Designing an antibody Fv against a GGDEF domain-containing protein

The target, from Bilophila wadsworthia: MTDLQRDTLTRRLRLAHRDLKRRAEHDGLTGLLTRNALVRRLKPVLAGERAFFLGIMDIDDFRGINDTFGHSAGDVVLRRMGAVLQEQLGDADMASRIGGDEFVFAMPGIVGKESAESLLPRICAASFTHEDVPCPISVSIGFAAFPNDGAAFEVLHKEAGKALYHAKRQGKRQCAFYGELPEPCPRALNGMIV

The starting Fv: VH: QVHLVQSGAEVKKPGASVKVSCKASGYSFLDYYMHWVRQAPGQRLEWMGWIVLVDGNTRYSQKFQDRVTITRDTSASTAYMELSSLRSEDTAVYYCALSDLNPAINQFGIWGQGTMVTVSS VL: DIVMTQSPDSLAVSLGERATINCKSSQNLYSLQHEGNSLAWYQQKPGQPPKLLFYWADIQASGVPDRFSGSGSGTDFTLTISSLQAEDVAVYYCHQSSQGLHTFGGGTKVEIK

Here is the predicted structure of the unmutated complex.
């Protein structure tokens, strides 16, 4: 085996290994990160000083979509949601499908609450077609702010989940922020008595 | 294997419109973006826009957004590109091309054969 | 808008010699999501549609000969033909696909010297 042949084979093995790693770290249906890949990529971001929002998104009535139109329609919806997230998020942002119809994303590239809120109408502009009839997609989103709401992924994830639950209870198709949720103990907010 | 077959060459006068079709066969039509890309003689490739075949949402290049309309007919597995208010500089070959909704899969690996549109007075 | 600049506009290379094509983007193309650059390379021969050579900057498309290689990161990218063959005479284009938008470079014509 010549030196040129060995170099070519080594390059092929390196590229094949990277392709296998990429397939292992991405959700096969949506192309988004797996949960573990997202957490690994977030570690250096959480060690830094750049503030960002962690979002958890859930497709409203996804079970109903599957029950009415079948699981293949549900898969089309999931693929479309993955694509929409990648279209809306910048190069510094990351998204993961963590289960069924649940998505997690981190947005270091999106500055401010208003920019995070604007994601909802852009995502809800997506739809799918069943038997030539467009069917709109509806999502709910919960946000938690790094570092103000916590410094660890597991903390931020739990808090964004609480915000998501609140958004769903308030009628779905909306977002909520953990730092703005009502609390059981009174806290002074614009004239409230502690 | 997915194949894209485009409609035939067109000759148009300035101010007219042209509508080019791109028919897909061999795979699920709904799993893709359909892109339209043109190339004037001796010039670079220019991306015009895409359509999400599953839901019909479009995005257009800023250069073309006032004159281009991309549509699809899912029952015919066909996408269309219509360019209005034609000028002589719109003389080009117009290509359709697919990209997967899953970006980890091969991008722009499938192109139509191209459709020559000539705009002359 | 992201501007893609290719250099040279044309180059002539002797058979069996190395051809090097450069592409520069006006913005960083590296995606943290994919741990890769949103850049592709195409070969186009007269009267034919473009043929995909590389995506994610350095992942080889199916059926592309091993003498082709893609490299680079961020804003600077290179397509290399290690030993030019007669069938490699073509125009080569780079292409960025960041955030759902698409821009092609101006092309590089490769000829036999």
């Amino acid at each position: 085996m010549t030196d040129l042949q060995r170099d070519t084979l080594t390059r092929r093995l390196r590229l094949a290994h990277r392709d296998l790693k990429r397939r292992a770290e991405h959700d096969g249906l949506t192309g988004l990160l797996t949960r573990n890949a997202l957490v690994r990529r977030l570690k250096p971001v959480l060690a830094g000083e750049r503030a960002f929002f962690l979002g958890i998104m859930d497709i409203d009535d996804f079970r109903g979509i599957n029950d009415t139109f079948g699981h293949s329609a549900g898969d089309v919806v999931l693929r479309r949601m993955g694509a929409v997230l990648q279209e809306q998020l910048g190069d510094a942002d990351m998204a993961s499908r963590i289960g069924g119809d649940e998505f997690v994303f981190a947005m270091p590239g999106i500055v401010g609450k208003e920019s995070a809120e604007s994601l909802l109408p852009r995502i809800c502009a997506a739809s799918f077609t069943h038997e030539d009839v467009p069917c709109p997609i509806s999502v709910s989103i919960g946000f938690a702010a790094f570092p103000n709401d916590g410094a660890a992924f597991e903390v931020l994830h739990k808090e964004a989940g609480k915000a998501l639950y609140h958004a769903k209870r308030q009628g779905k198709r909306q977002c909520a922020f953990y730092g703005e949720l009502p609390e059981p103990c009174p806290r002074a907010l614009n004239g409230m008595i502690v | 294997q997915v194949h894209l077959v485009q409609s035939g060459a067109e000759v148009k006068k300035p101010g007219a419109s042209v509508k080019v079709s791109c028919k897909a066969s061999g795979y699920s039509f709904l799993d893709y973006y359909m892109h339209w890309v043109r190339q004037a003689p001796g010039q670079r490739l220019e991306w015009m826009g895409w359509i999400v075949l599953v839901d019909g949402n479009t995005r257009y290049s800023q250069k073309f957004q006032d004159r281009v309309t991309i549509t699809r007919d899912t029952s015919a597995s066909t996408a269309y590109m219509e360019l209005s208010s034609l000028r002589s500089e719109d003389t080009a070959v117009y290509y359709c091309a697919l990209s997967d909704l899953n970006p980890a899969i091969n991008q722009f690996g499938i192109w139509g054969q191209g459709t020559m549109v000539t705009v002359s007075s | 808008d992201i501007v893609m600049t290719q250099s040279p506009d044309s180059l002539a290379v002797s058979l069996g010699e190395r051809a090097t094509i450069n592409c520069k983007s006006s913005q960083n193309l590296y995606s943290l999501q994919h741990e890769g650059n949103s850049l592709a390379w195409y070969q186009q021969k007269p009267g034919q549609p473009p043929k995909l050579l590389f995506y994610w900057a350095d992942i080889q498309a199916s059926g592309v000969p091993d003498r082709f290689s893609g490299s680079g990161s961020g804003t600077d990218f290179t397509l290399t033909i290690s030993s030019l063959q007669a069938e490699d005479v073509a125009v080569y284009y780079c292409h960025q696909s960041s955030q759902g938008l698409h821009t092609f470079g101006g092309g590089t014509k490769v000829e036999i010297k």

The site is largely helical and rich in arginine. Initially the heavy chain faces target Arg79, Arg80, Glu87 and the strand around Thr129, while the light chain reaches from Arg12 through His26 to Arg41 and Asp91. Numbering is sequential along each chain, not by an antibody scheme.

All structures here, and every gain, loss or tie, are computed rather than measured. Each step modifies the incumbent, the best design so far, and is compared with it.

1. Heavy aspartate 55 to threonine replaces a residue that forms a salt bridge with target Arg80 and a hydrogen bond to the Ser127 backbone. Modelling suggests poorer binding. Threonine still rests against Arg80 but makes neither bond, so the negative charge probably matters here.

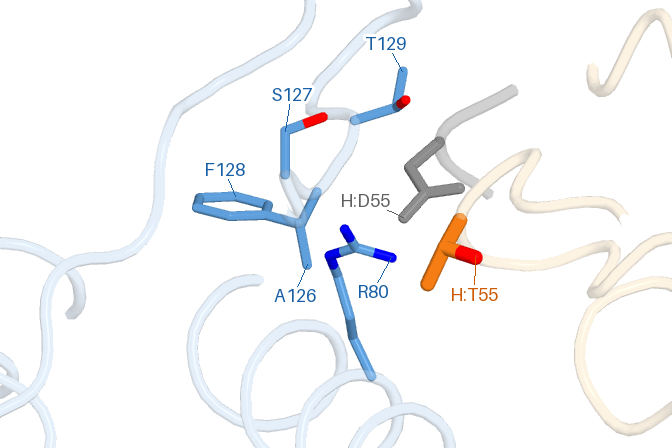
Heavy aspartate 55 to threonine near target Arg80 and Ser127, with the old side chain gray, the new one orange and target residues blue. Each close-up shows one of several predicted models, with close polar atoms joined by dashes; the description keeps to bonds found in a majority of the models.

2. Light histidine 34 to phenylalanine comes with light aspartate 58 to glutamate. His34 hydrogen-bonds to target Gln86 and, through its backbone, Arg22; Asp58 pairs with Arg18. The variant gains predicted affinity and becomes the incumbent. Phe34 keeps the backbone bond and lies against target His26, while the longer Glu58 reaches Arg11 and Leu15 as well as Arg18. Either the aromatic contact or the extra reach could be responsible.

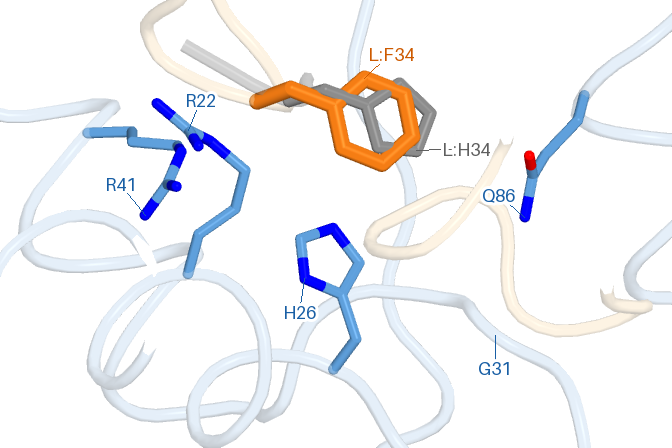
Light histidine 34 to phenylalanine, with target Arg22, His26 and Gln86.

3. The substitutions are heavy leucine 101 to serine, light tyrosine 55 to leucine and light tryptophan 56 to tyrosine. Leu101 grazes target Arg79, Tyr55 hydrogen-bonds to Asp19 and Arg23, and Trp56 leans on Arg22. With these in place, predicted binding is far weaker. No reliable pose emerges, so contacts cannot explain the loss.

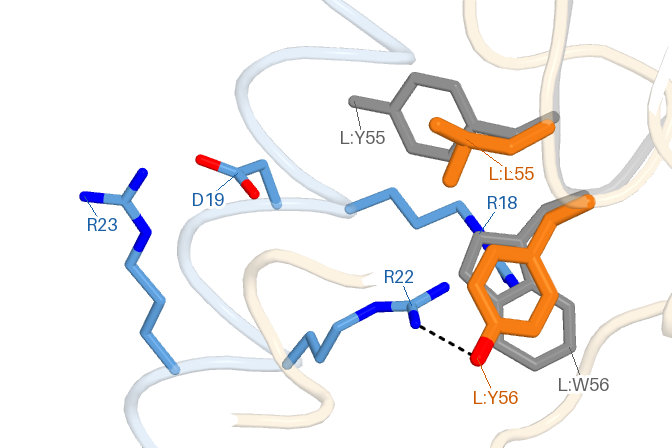
Light tyrosine 55 to leucine and tryptophan 56 to tyrosine, with target Asp19, Arg22 and Arg23.

4. This step combines heavy tyrosine 33 to tryptophan, heavy valine 54 to threonine and light serine 31 to asparagine. The old residues only brush target Ala83, Arg79 and Asp91, respectively. The modelled association is strongly disfavored. Asn31 gains a hydrogen bond to Asp91, Thr54 stays marginal, and Trp33 finds no stable partner. These modest changes leave so large a loss unexplained.

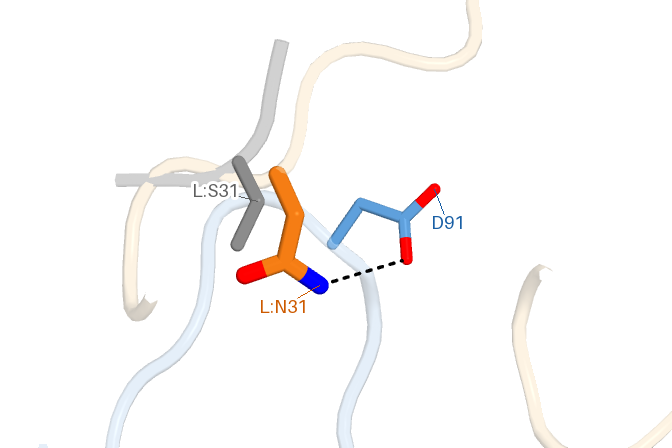
Light serine 31 to asparagine beside target Asp91.

5. The heavy chain takes valine 54 to isoleucine, asparagine 57 to glycine and proline 103 to asparagine. Val54 skims target Arg79, Asn57 contacts Arg80, and Pro103 sits against Gly31 and Gln86. The predicted consequence is greatly weakened binding. Ile54 reaches target Val76, but positions 57 and 103 keep only faint contacts, and heavy Ala104 and Ile105 let go of target Arg22 and Arg23. Losing proline may loosen this loop, CDR-H3.

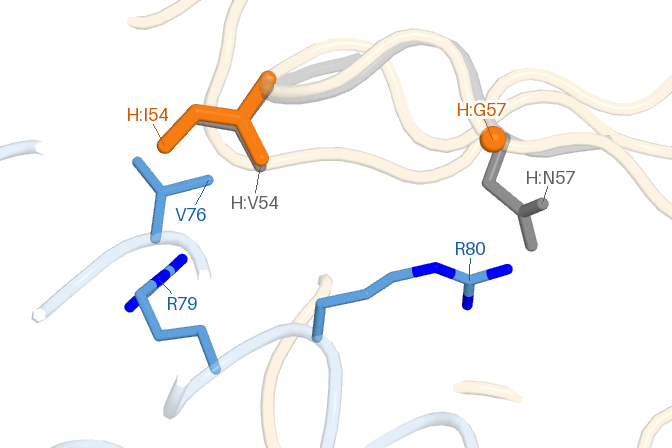
Heavy valine 54 to isoleucine and asparagine 57 to glycine, with target Val76, Arg79 and Arg80.

6. Heavy valine 54 to glutamine joins heavy asparagine 102 to leucine and light serine 98 to asparagine. Val54 is just within reach of target Arg79, as Asn102 is of Arg23 and His26; Ser98 hydrogen-bonds to Asp91. The additions are expected to make binding weaker. Gln54 grazes target Val76 and Leu102 meets Thr30 and Arg79, but the Asp91 bond disappears and heavy residues 103 to 105 lose contacts, which may outweigh the gains.

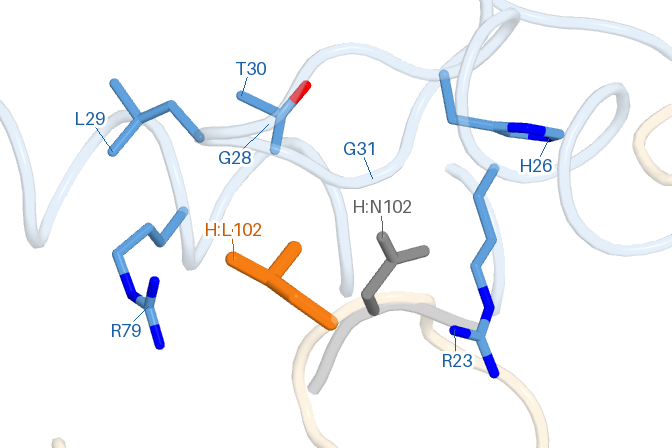
Heavy asparagine 102 to leucine, with target Arg23, His26, Thr30 and Arg79.

7. Light tyrosine 55 to arginine accompanies light glutamate 58 to leucine. Tyr55 bonds to target Asp19 and Arg23; Glu58 pairs with Arg11 and Arg18 and touches Leu15. Modelling suggests essentially unchanged binding, and the incumbent stays. Arg55 pairs with Asp19 but approaches the like-charged Arg23, while Leu58 keeps only Leu15. The salt bridges at 58 appear dispensable, or their loss is offset.

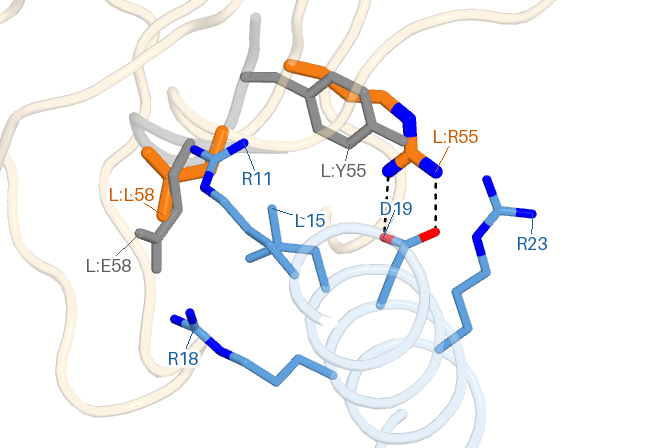
Light tyrosine 55 to arginine and glutamate 58 to leucine, with target Arg11, Leu15, Arg18, Asp19 and Arg23.

8. Heavy proline 103 to serine is paired with light isoleucine 59 to leucine. Pro103 rests on target Gly31 and Gln86, and Ile59 on Leu15 and Asp19. The variant loses much predicted affinity. The pose shifts, Leu59 trades Asp19 for Arg18, and Ser103 makes only glancing contacts. Heavy Ala104 and Ile105 again lose contacts, consistent with proline holding the loop in shape.

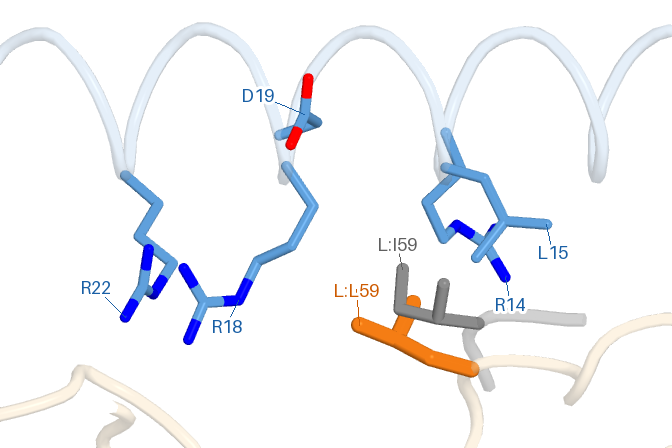
Light isoleucine 59 to leucine, with target Leu15, Arg18 and Asp19.

9. Heavy leucine 101 to valine and proline 103 to glycine alter a faint contact with target Arg79 and firmer ones with Gly31 and Gln86. With both in place, computed binding is far weaker. Val101 brushes Gly31, and Gly103 holds no steady contact. A flexible glycine plausibly unsettles the loop, though proline is never replaced alone.

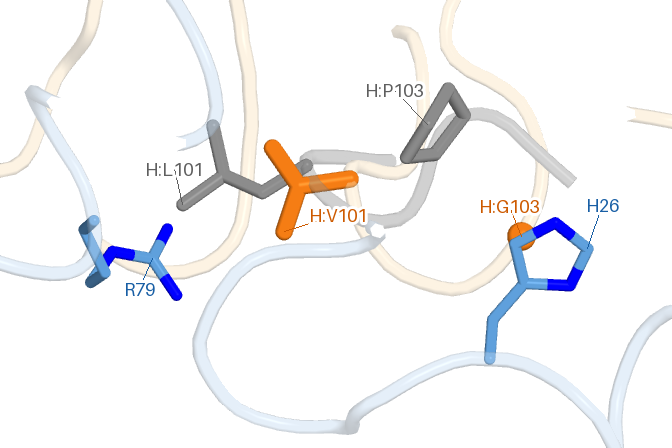
Heavy leucine 101 to valine and proline 103 to glycine near target His26 and Arg79, with the old binder overlaid on the new pose.

10. Light tyrosine 30 to aspartate changes a residue at the very edge of target Asp91. The predicted association is strongly disfavored. Asp30 is equally peripheral; elsewhere light Glu58 loses its salt bridge to target Arg11 and light Glu35 gains one to Lys21. Direct contacts explain little, but the ring may support its own loop, or the new charge may repel Asp91.

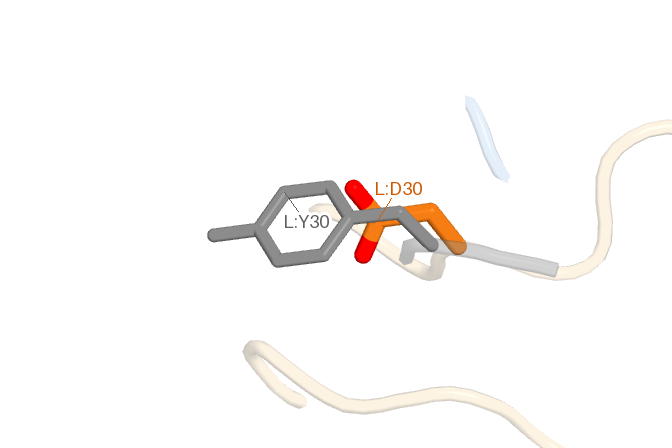
Light tyrosine 30 to aspartate, with no target residue close enough to draw.

11. The light chain takes serine 31 to isoleucine, phenylalanine 34 to leucine and tyrosine 55 to tryptophan. Ser31 grazes target Asp91, Phe34 contacts Arg22 and His26, and Tyr55 bonds to Asp19 and Arg23. The computed consequence is greatly weakened binding. The model settles on no trustworthy pose, leaving the cause open.

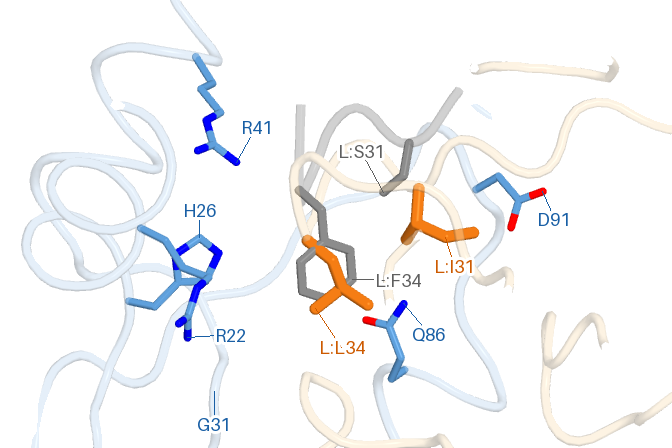
Light serine 31 to isoleucine and phenylalanine 34 to leucine, with target Arg22, His26 and Asp91.

12. Heavy alanine 104 to leucine enlarges a side chain lying against target Arg22 and His26. This substitution is expected to make binding far tighter, and the variant becomes the incumbent. The pose shifts, and Leu104 nestles against His26 and Gly31. Some contacts lapse, but heavy Asp31 regains its starting salt bridge to target Arg79, and heavy Tyr33 its hydrogen bond to Glu87. The larger hydrophobic group probably fills space and seats the heavy chain better.

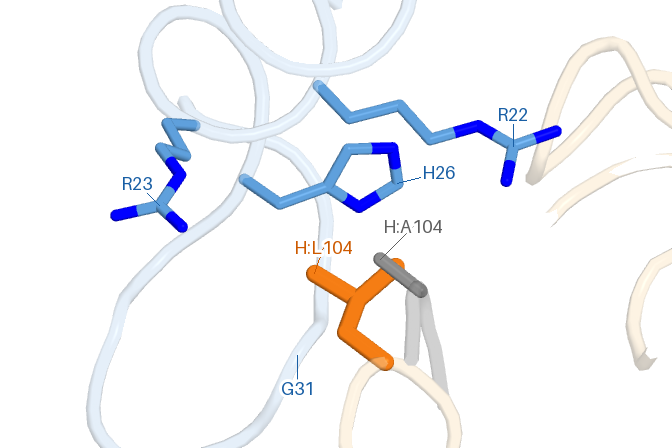
Heavy alanine 104 to leucine, with target Arg22, Arg23, His26 and Gly31.

13. Heavy valine 54 to leucine comes with heavy glutamine 107 to proline. Val54 now touches target Arg80 and Phe128 and bonds through its backbone to Thr129; Gln107 has no lasting contact. Modelling suggests poorer binding. Leu54 adds a contact with target Val76, but the Thr129 bonds vanish, including one from heavy Arg72. Leucine may push the backbone away, or Pro107, still without a partner, may distort CDR-H3.

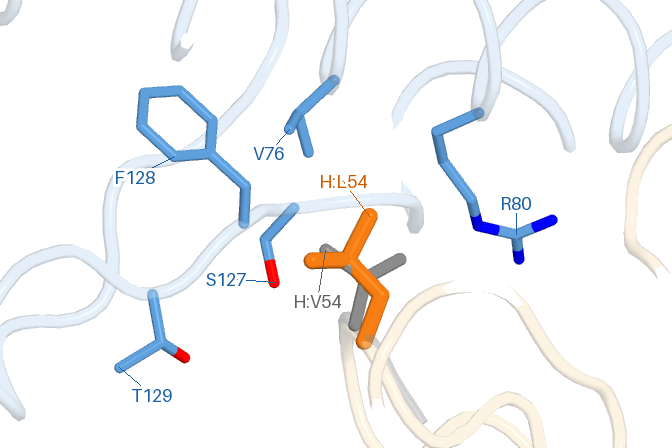
Heavy valine 54 to leucine, with target Val76, Arg80, Phe128 and Thr129.

14. This step brings heavy isoleucine 105 to glutamate, light glutamate 35 to glutamine and light glycine 100 to glutamine. Ile105 and Gly100 lack steady contacts; Glu35 pairs with target Lys21 and Arg41 but sits near Glu25. The variant gains predicted affinity and becomes the incumbent. Glu105 forms a salt bridge with target Arg23, and Gln100 grazes Glu87. Gln35 stays against Arg41, shedding both the salt bridges and the repulsion. The Arg23 pairing is a plausible contributor, though it is not isolated.

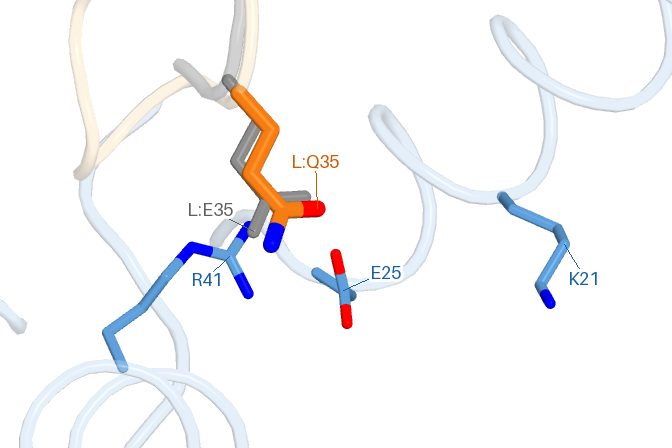
Light glutamate 35 to glutamine, with target Lys21, Glu25 and Arg41.

15. Light tyrosine 55 to arginine returns alone, replacing a residue that now hydrogen-bonds only to target Arg23. With it in place, predicted binding is about the same, and the incumbent stays. Attraction to target Asp19 and repulsion from Arg23 may cancel.

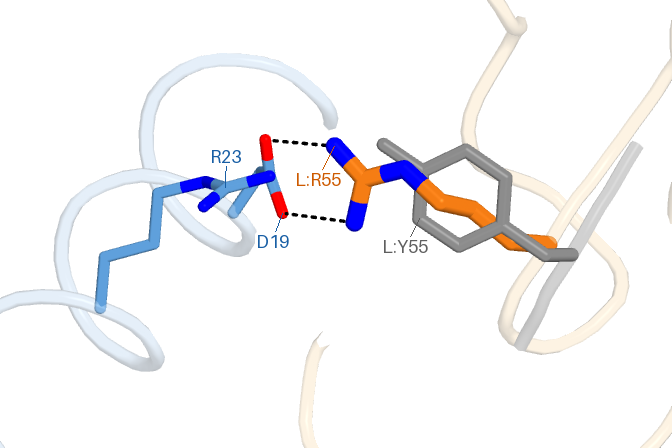
Light tyrosine 55 to arginine, with target Asp19 and Arg23.

16. Light tyrosine 55 to aspartate puts the opposite charge at the position bonded to target Arg23. The modelled association is on par with the incumbent, which remains. Asp55 makes no steady contact, suggesting that this position contributes little at this stage.

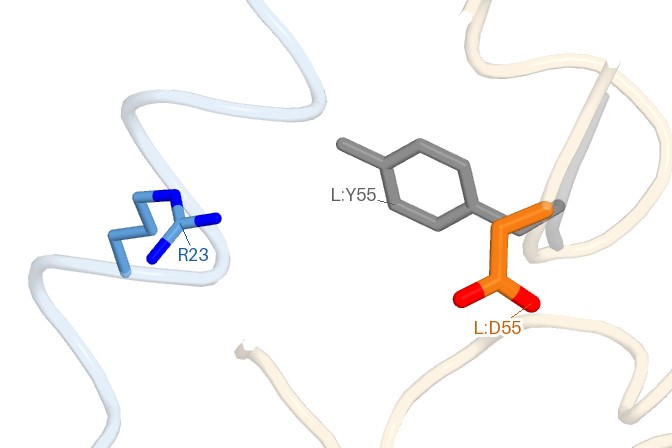
Light tyrosine 55 to aspartate near target Arg23.

17. Light glutamine 35 to glutamate and glutamate 58 to aspartate restore two starting residues. Gln35 touches target Arg41; Glu58 touches Leu15 and pairs with Arg18. The predicted consequence is preserved binding, and the incumbent stays. Glu35 pairs with Arg41 but again neighbors Glu25, while Asp58 keeps only Arg18. Unless the two effects cancel, the gains in steps 2 and 14 probably owe more to the other substitutions.

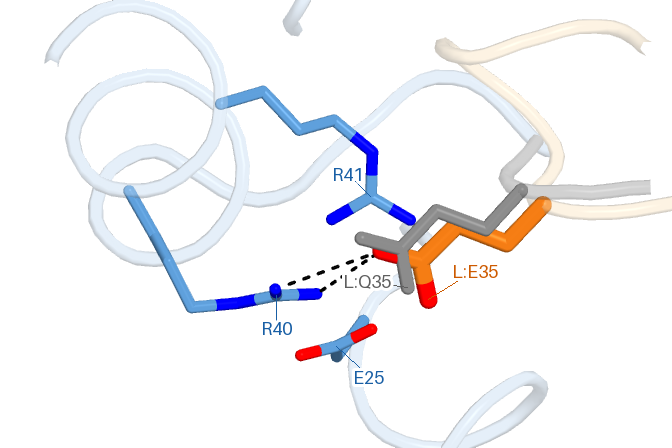
Light glutamine 35 to glutamate, with target Glu25, Arg40 and Arg41.

The best design comes from step 14. It carries heavy Leu104 and Glu105 with light Phe34, Gln35, Glu58 and Gln100. It is predicted to bind far better than the start, with a confidently modelled interface.

Its sequence: VH: QVHLVQSGAEVKKPGASVKVSCKASGYSFLDYYMHWVRQAPGQRLEWMGWIVLVDGNTRYSQKFQDRVTITRDTSASTAYMELSSLRSEDTAVYYCALSDLNPLENQFGIWGQGTMVTVSS VL: DIVMTQSPDSLAVSLGERATINCKSSQNLYSLQFQGNSLAWYQQKPGQPPKLLFYWAEIQASGVPDRFSGSGSGTDFTLTISSLQAEDVAVYYCHQSSQQLHTFGGGTKVEIK

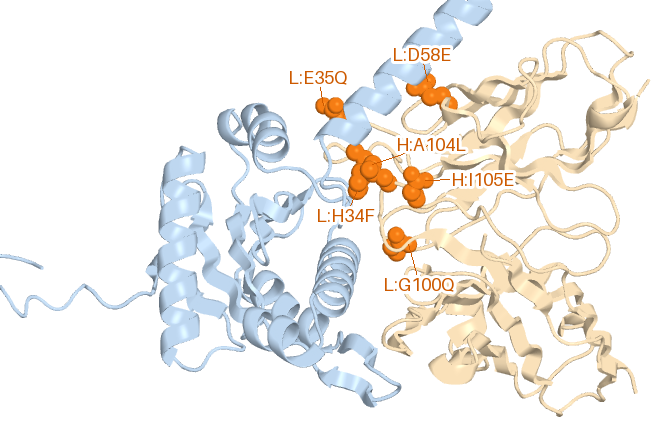
The final complex, with the target pale blue, the binder pale orange and side chains that differ from the start as orange spheres.

The predictions favor hydrophobic contact around target His26. Leucine at heavy 104 has the clearest support, with proline at heavy 103 and phenylalanine at light 34 supported only through combined changes. They also favor acids facing target arginines: aspartate at heavy 55 for Arg80 and, less certainly, glutamate at heavy 105 for Arg23. The final interface also uses heavy Asp31 against target Arg79, heavy Tyr33 against Glu87, heavy Val54 along the Thr129 strand, and light Ser98 against Asp91.

Light 35, 55 and 58 appear more tolerant, and a salt bridge there brings no assured gain. The predictions argue against threonine at heavy 55 and aspartate at light 30. They also urge caution at heavy Val54 and Pro103, since every variant replacing either fares worse, though always alongside other substitutions.